# A minibinder against a Thermoprotei C2H2-type domain-containing protein

The starting design is an 87-residue helical minibinder that meets its target, a C2H2-type domain-containing protein from Thermoprotei, through its second and third helices and the loop that follows. All structures and binding effects here come from computation, and none is an experimental result.

Target: MQEVPEGVTEALRYLVVKVLAGDVVILYALKEYLIDGESPSTLSHKYRIGKFKLRGYIQRVVEKAGNYRVAQAIVRTAFSSLAALTPIVVKVPGGYYCTVCGRILTMNPERHVRLEHKDLVDRVVADCVKLAKRSKS

Starting binder: MLSSFSSEERRAIGEFILDAADRGVSILKVYIQLVVLYRAAGDEEVEEKIQELFSERFMKEIKEAGGNPIDVNDPEELKKLAEKLLQ

Backbone model:
Amino acid sequence: MQEVPEGVTEALRYLVVKVLAGDVVILYALKEYLIDGESPSTLSHKYRIGKFKLRGYIQRVVEKAGNYRVAQAIVRTAFSSLAALTPIVVKVPGGYYCTVCGRILTMNPERHVRLEHKDLVDRVVADCVKLAKRSKS
Amino acid sequence: MLSSFSSEERRAIGEFILDAADRGVSILKVYIQLVVLYRAAGDEEVEEKIQELFSERFMKEIKEAGGNPIDVNDPEELKKLAEKLLQ
């Protein structure tokens, strides 16, 4: 596969940022929705994610991917790589702590990861793209 | 804090942490894996006890680091935590 559609890269970047920011539970909920066919209501209850919040995550991934089937393919091929990532932000008493910066954050963790750790995000996304190409072959 | 876990919970969690430490898995990864496991199983009480245990541990490390980044890959700290659970 010579070139990966921009939507695939954008959807992967969205997911990478969420996982690095510590929102890993949403990855499992998305996988069970897109791959296993579980309902958003069941997953909202199971993972204790607000129903509108979960639907928003699903919508965002599908929009970036371009359509539902591409979103399914992205998660199916990249889930193992995404689940293997170690977050760099952890929730602690007092807020969110970035283990790379060594400080409690003053902004939203996802924004912090996107703005202050762009090089890391780019490298992880590139790795995920490489692995997705290999699983297609 | 450790007394809030049942004997079975202490064994299961302690053995999971010890195995992860032997494989060089970071403490953040271990924490997330345990949270996902117990949340998916519907064991809200156990999940909350895990969150409390690890939150106390992270705050101790942050204070001891004195503004430096904490070492999330230190297997000896994970082994110590596992040993306390397995006592």

On binder helix 2, L28 and Y31 touch target V90, K29 hydrogen-bonds to the target backbone at A83 and L85, and I32, V36, R39 and A40 cover target V24, V25, Y28 and Y47. On helix 3, E47 forms a salt bridge with target R48, while F58, M59 and I62 rest on target V90, V92, P93 and Y97. The loop carrying I70 reaches target Y97 and T99.

Each design is built on and compared with the parent, meaning the best design so far.

## Helix 2 and the flanking loops

I27M/L28S is predicted to be damaging. Binder I27 has no stable target contact, whereas L28 lies against target V90. Serine offers much less nonpolar surface, but the design cannot be placed reliably on the target, so the cause stays open.

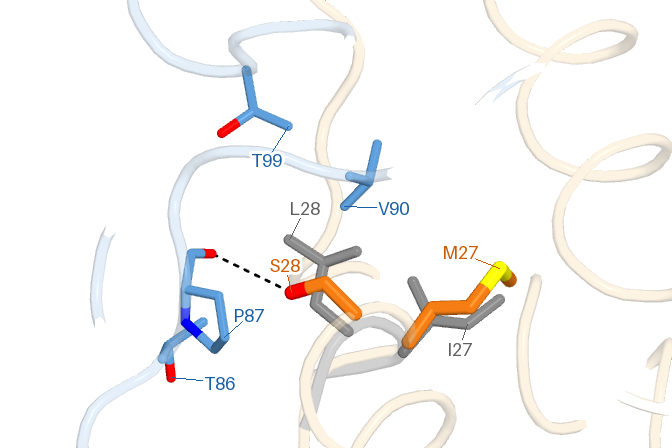
Binder replacements I27M and L28S near target T86, P87, V90 and T99, with old side chains gray, new ones orange and target residues blue. Only one of the repeated predictions is pictured each time, with dashes for its possible hydrogen bonds; some don't hold up in repeat predictions, and the text doesn't count them.

K29A/F58Y/I62L/I70R ranks far lower and also lacks a dependable pose. Alanine cannot make the side-chain hydrogen bonds of K29, and the other replacements alter hydrophobic residues facing target V90, Y97 and T99. Any of them could contribute.

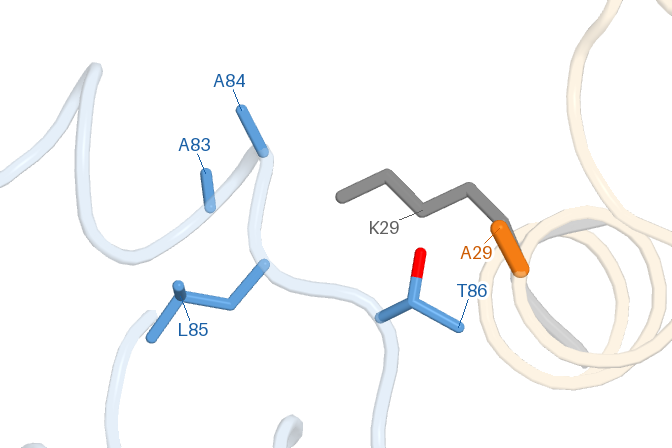
Binder K29A beside target A83, A84, L85 and T86.

For S26N/E44K/N68D/I70E, the predicted effect is strongly negative, with no trustworthy placement. Binder S26 and N68 only graze the target in the parent. Plausible liabilities are a lysine where E44 meets the positive target R48, and a carboxylate where I70 covers target Y97 and T99.

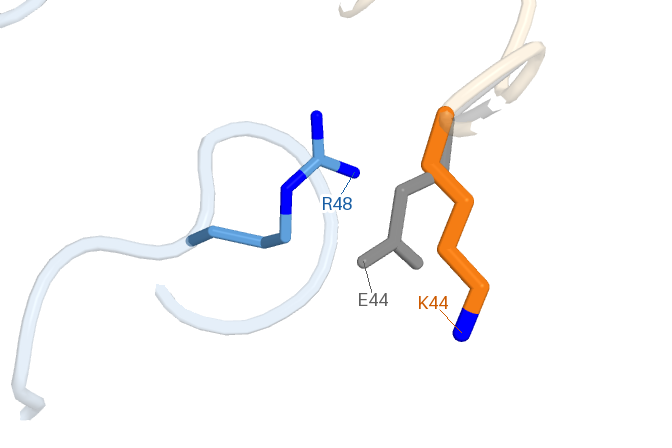
Binder E44K near target R48, overlaid on the parent's pose.

## Helix 2 along target V24 and P87

I32N/E61M outperforms the parent in silico by a wide margin and replaces it. The polar N32 still touches target V24, and neither residue at binder position 61 makes a lasting contact.

The differences appear elsewhere. Binder L28 gains target P87, F58 gains target V92, and I70 forms a backbone-to-backbone hydrogen bond with target T99. Binder K29 exchanges its bonds to the target backbone at A83 and L85 for one at A84. The binder may be settling better against the target's strands, though neither replacement can be credited alone.

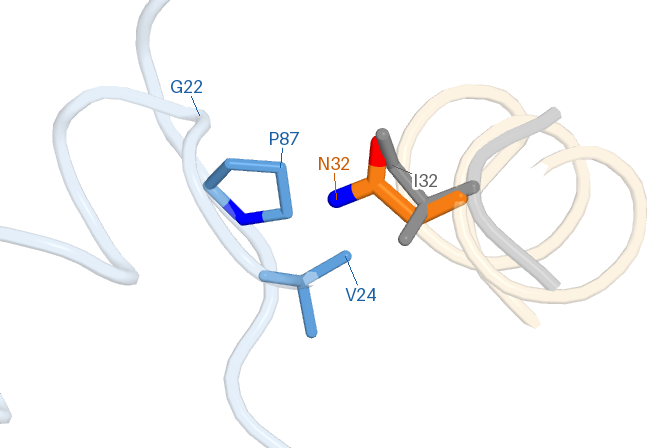
Binder I32N among target G22, V24 and P87.

L28S/K29Q is expected to hurt badly. Binder S28 trades leucine's contacts with target P87, I88 and V90 for a hydrogen bond to target T86. Binder Q29 still touches target A84 but lacks lysine's hydrogen bond. The binder also adopts a different pose, perhaps because these anchors are gone.

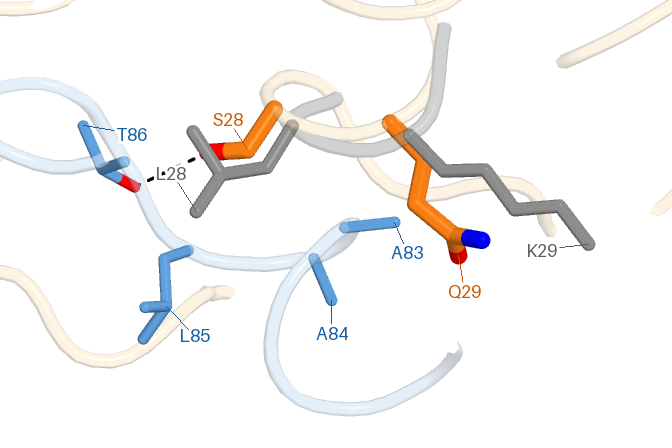
Binder L28S and K29Q near target A83, A84, L85 and T86, with the parent overlaid on the new pose.

L28S/K29Q/Q51E/N68K ranks higher and becomes the parent. Here binder S28 sits against target P87 and hydrogen-bonds to its backbone, while Q29 stays on target A84. Binder I70 adds side-chain contact with target T99, although Y31 leaves target V90, and F58 and I62 leave target V92.

Only Q51E/N68K separates this design from the previous one, so that pair accounts for the reversal. Binder E51 now brushes target K91, a possible charge attraction, and K68 skims target Y97 and G102 much as asparagine does. Such faint contacts do not fully explain the result, but the value of S28 and Q29 evidently depends on context.

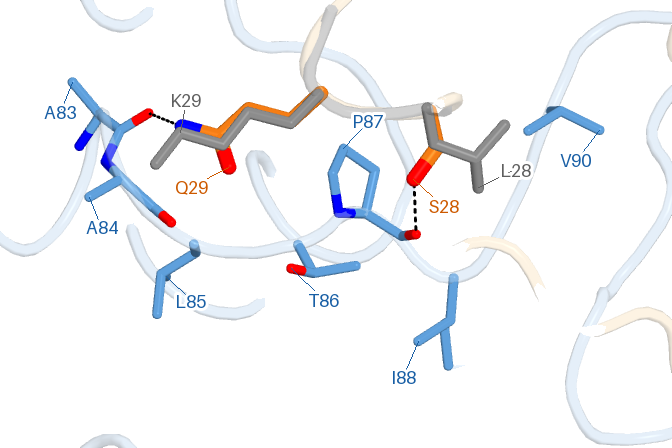
Binder L28S and K29Q beside target A83 through I88 and V90.

## The helical patch around target V25, Y47 and R48

N32Y/V36L/E47H/G67Y is predicted to be very damaging. Binder Y32 reaches beyond target V24 to G22 and P87 and hydrogen-bonds to the target's V89 backbone. Binder L36 keeps valine's partners, and Y67 remains peripheral.

However, binder H47 drops the salt bridge to target R48, which E44 takes over, and binder S26, Q29 and R39 lose target T86, A84 and Y47, respectively. The added bulk may push helix 2 out of its seat, so that new contacts cost existing ones.

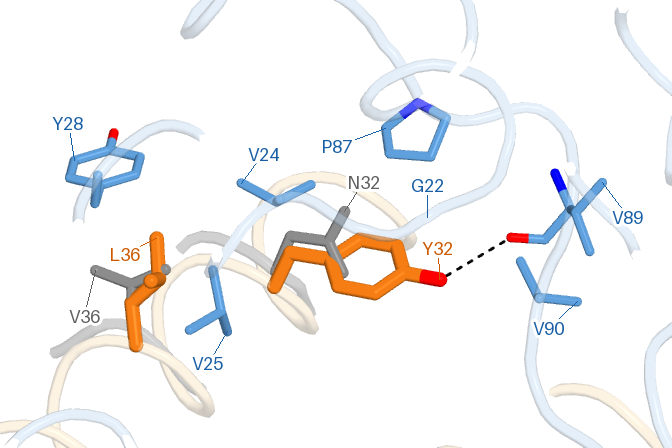
Binder N32Y and V36L against target G22, V24, V25, Y28, P87, V89 and V90.

S26G/R39K/E47D/F58L underperforms heavily in silico, although most of its replacements look conservative. Binder K39 retains target V25 and Y47 but loses arginine's hydrogen bond to the Y47 backbone and its contact with target R48. The shorter D47 no longer reaches R48, and binder E44 again supplies the salt bridge.

Binder G26 loses target T86 and A40 loses target Y47, while L58 stays on target V90 and S55 gains target P93. Keeping the charges is apparently not enough, and side-chain reach and shape may matter too.

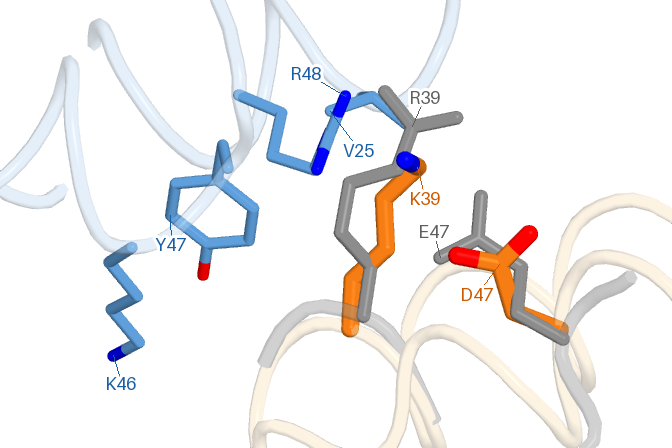
Binder R39K and E47D near target V25, K46, Y47 and R48.

## The outer surface and the R48 edge

S3D/R57E is predicted to be tolerated, ranking about level with the parent, which is kept. Neither binder position engages the target before or after, which probably explains why the added negative charge matters little.

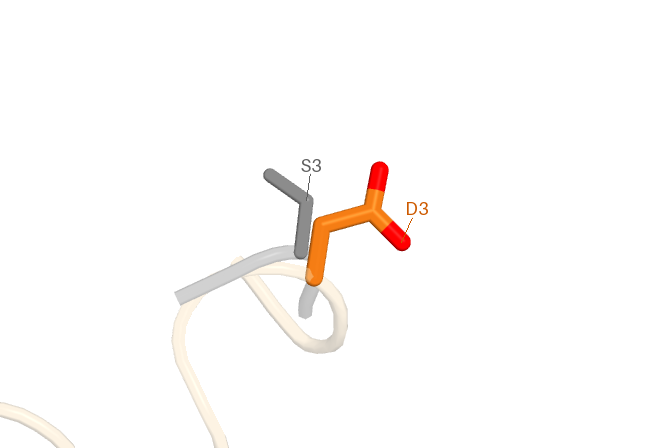
Binder S3D, with no target residue near enough to show.

With S26D/R39E/E44V/I62D, the predicted effect is sharply negative and the pose is unresolved. Binder R39 lies near the like-charged target R48, so reversing its charge might seem attractive. Glutamate, though, cannot donate arginine's hydrogen bond to the target backbone. The design also removes the acidic E44 and puts carboxylates where the parent touches target T86 and Y97, so no single cause stands out.

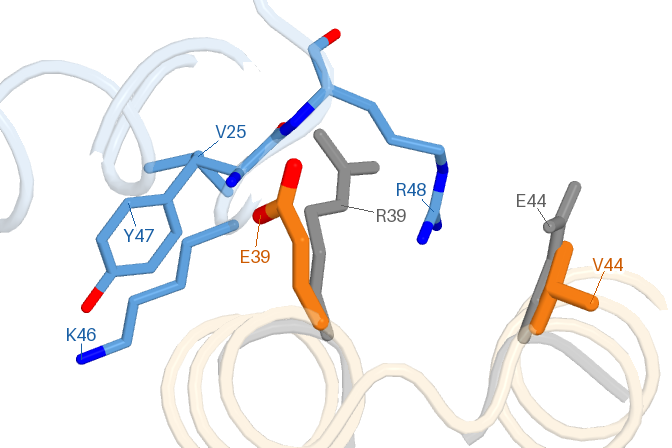
Binder R39E and E44V near target V25, K46, Y47 and R48, overlaid on the parent's pose.

S3D/A82G makes essentially no predicted difference, and the parent stays. Both binder positions remain clear of the target, and a glycine in helix 4 carries no evident cost here.

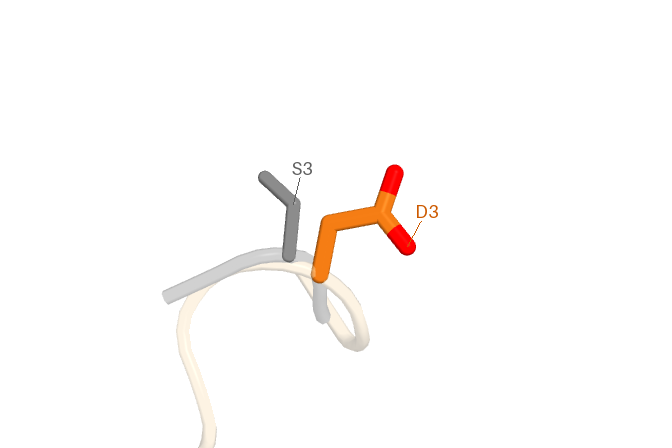
Binder S3D, with no target residue within drawing range.

## Helix 3 and the loops, from target P87 to T99

F5L/M59L ranks much lower. Binder position 5 makes no stable contact either way, but M59 lies on target V92 and P93, and L59 holds neither. The backbone bond between binder I70 and target T99 also disappears. Methionine's long, unbranched chain may reach a surface that leucine cannot, although F5L could affect the binder's own fold.

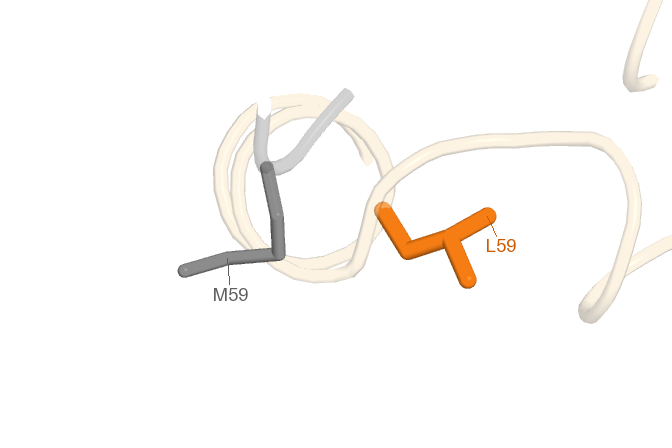
Binder M59L, with the parent overlaid on the new pose and no target residue close enough to show.

S26A/M59I/K68Q/P69A is expected to hurt severely and yields no reliable pose. Besides putting a branched residue at binder position 59, it changes S26 against target T86, the peripheral K68, and P69 against target V100. Losing proline might also loosen the loop that presents I70.

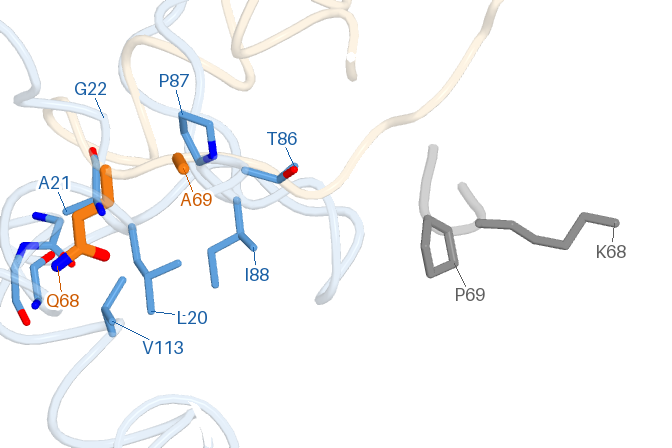
Binder K68Q and P69A overlaid on the parent's pose, with target residues including L20, A21, G22, P87 and I88.

L2I/M59L also falls far below the parent in silico, and its placement is uncertain. Binder L2 has no stable target contact in the parent, so suspicion falls on losing M59 from target V92 and P93. Every design that replaces this methionine fares poorly, though none changes it alone.

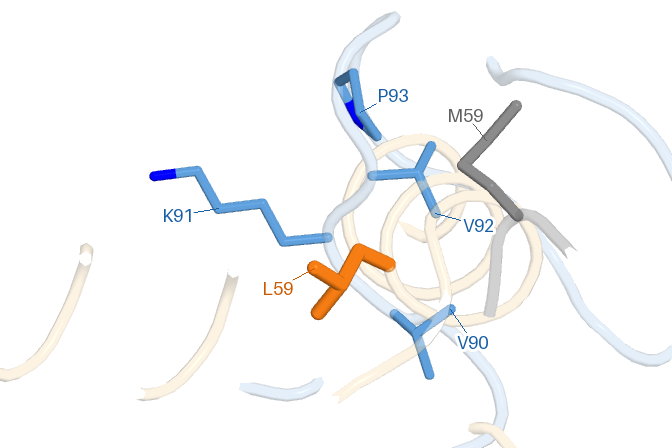
Binder M59L near target V90, K91, V92 and P93, overlaid on the parent's pose.

S28R/Q29N/R39N/I62V is predicted to be highly damaging, and no credible pose emerges. Arginine may crowd the spot where binder S28 bonds to the target's P87 backbone. The other replacements shorten side chains that reach target A84, Y47 and Y97.

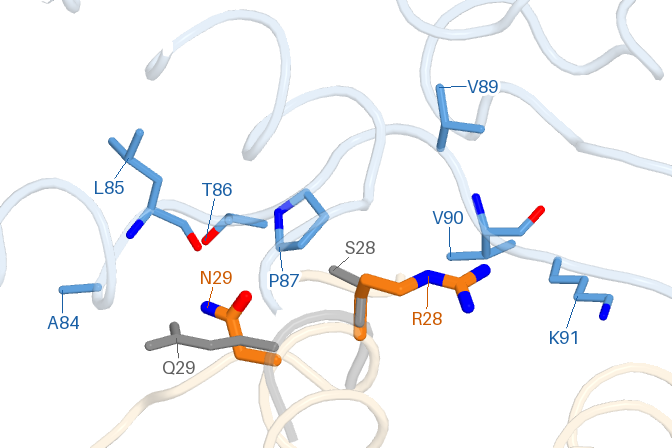
Binder S28R and Q29N near target A84 through P87 and V89 through K91, overlaid on the parent's pose.

F58I/I70K ranks far below the parent. Binder I58 keeps target V90 and adds V92, but K70 only grazes target Y97 and loses T99 along with its backbone bond. Farther away, binder S26 and Q29 lose their contacts and S28 its hydrogen bond. The contacts point more toward I70K, since lysine is a poor substitute for a compact hydrophobic anchor, but the replacements are not tested separately.

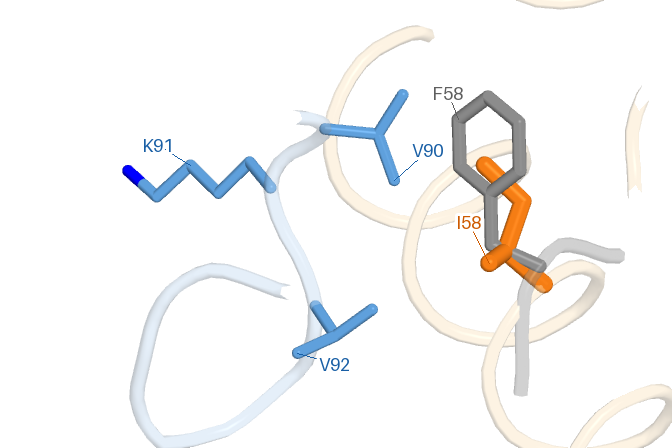
Binder F58I against target V90, K91 and V92.

## The interface as a whole

The best design carries L28S/K29Q/I32N/Q51E/E61M/N68K. It ranks far above the start, and its predicted interface is confident.

Final binder: MLSSFSSEERRAIGEFILDAADRGVSISQVYNQLVVLYRAAGDEEVEEKIEELFSERFMKMIKEAGGKPIDVNDPEELKKLAEKLLQ

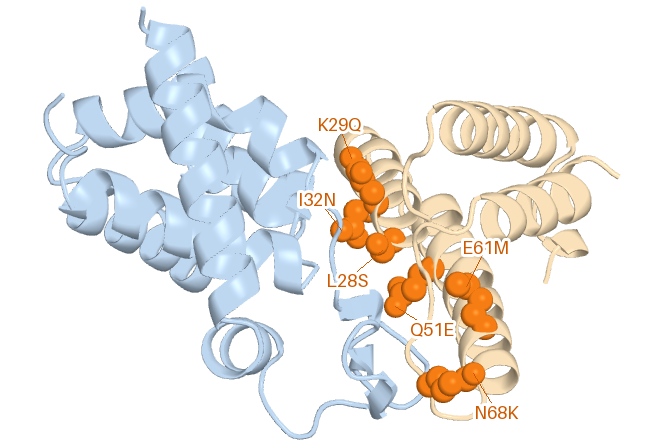
The final complex, with the target pale blue, the binder pale orange and side chains that differ from the start as orange spheres.

On the target's helical patch, the predictions favor modestly sized binder residues at N32 and V36 against target V24, V25 and Y28. They also favor arginine at binder 39 to bond with the target's Y47 backbone, and glutamates at binder 44 and 47 beside target R48. Along target A84 to P87, the polar binder residues S26, S28 and Q29 fit, the last two showing a benefit only alongside E51 and K68.

Across the target's strands and adjoining loops, the preferred binder residues are hydrophobic: F58 on target V90, M59 on V92 and P93, I62 on Y97, and I70 on Y97 and T99, with its backbone bonded to T99. Binder positions 3, 57 and 82 appear permissive. Since most replacements come in groups, the cautions are inferences: avoid charge at binder 62 and 70, branched side chains at 59, extra bulk at 32, and shorter side chains at 39 and 47.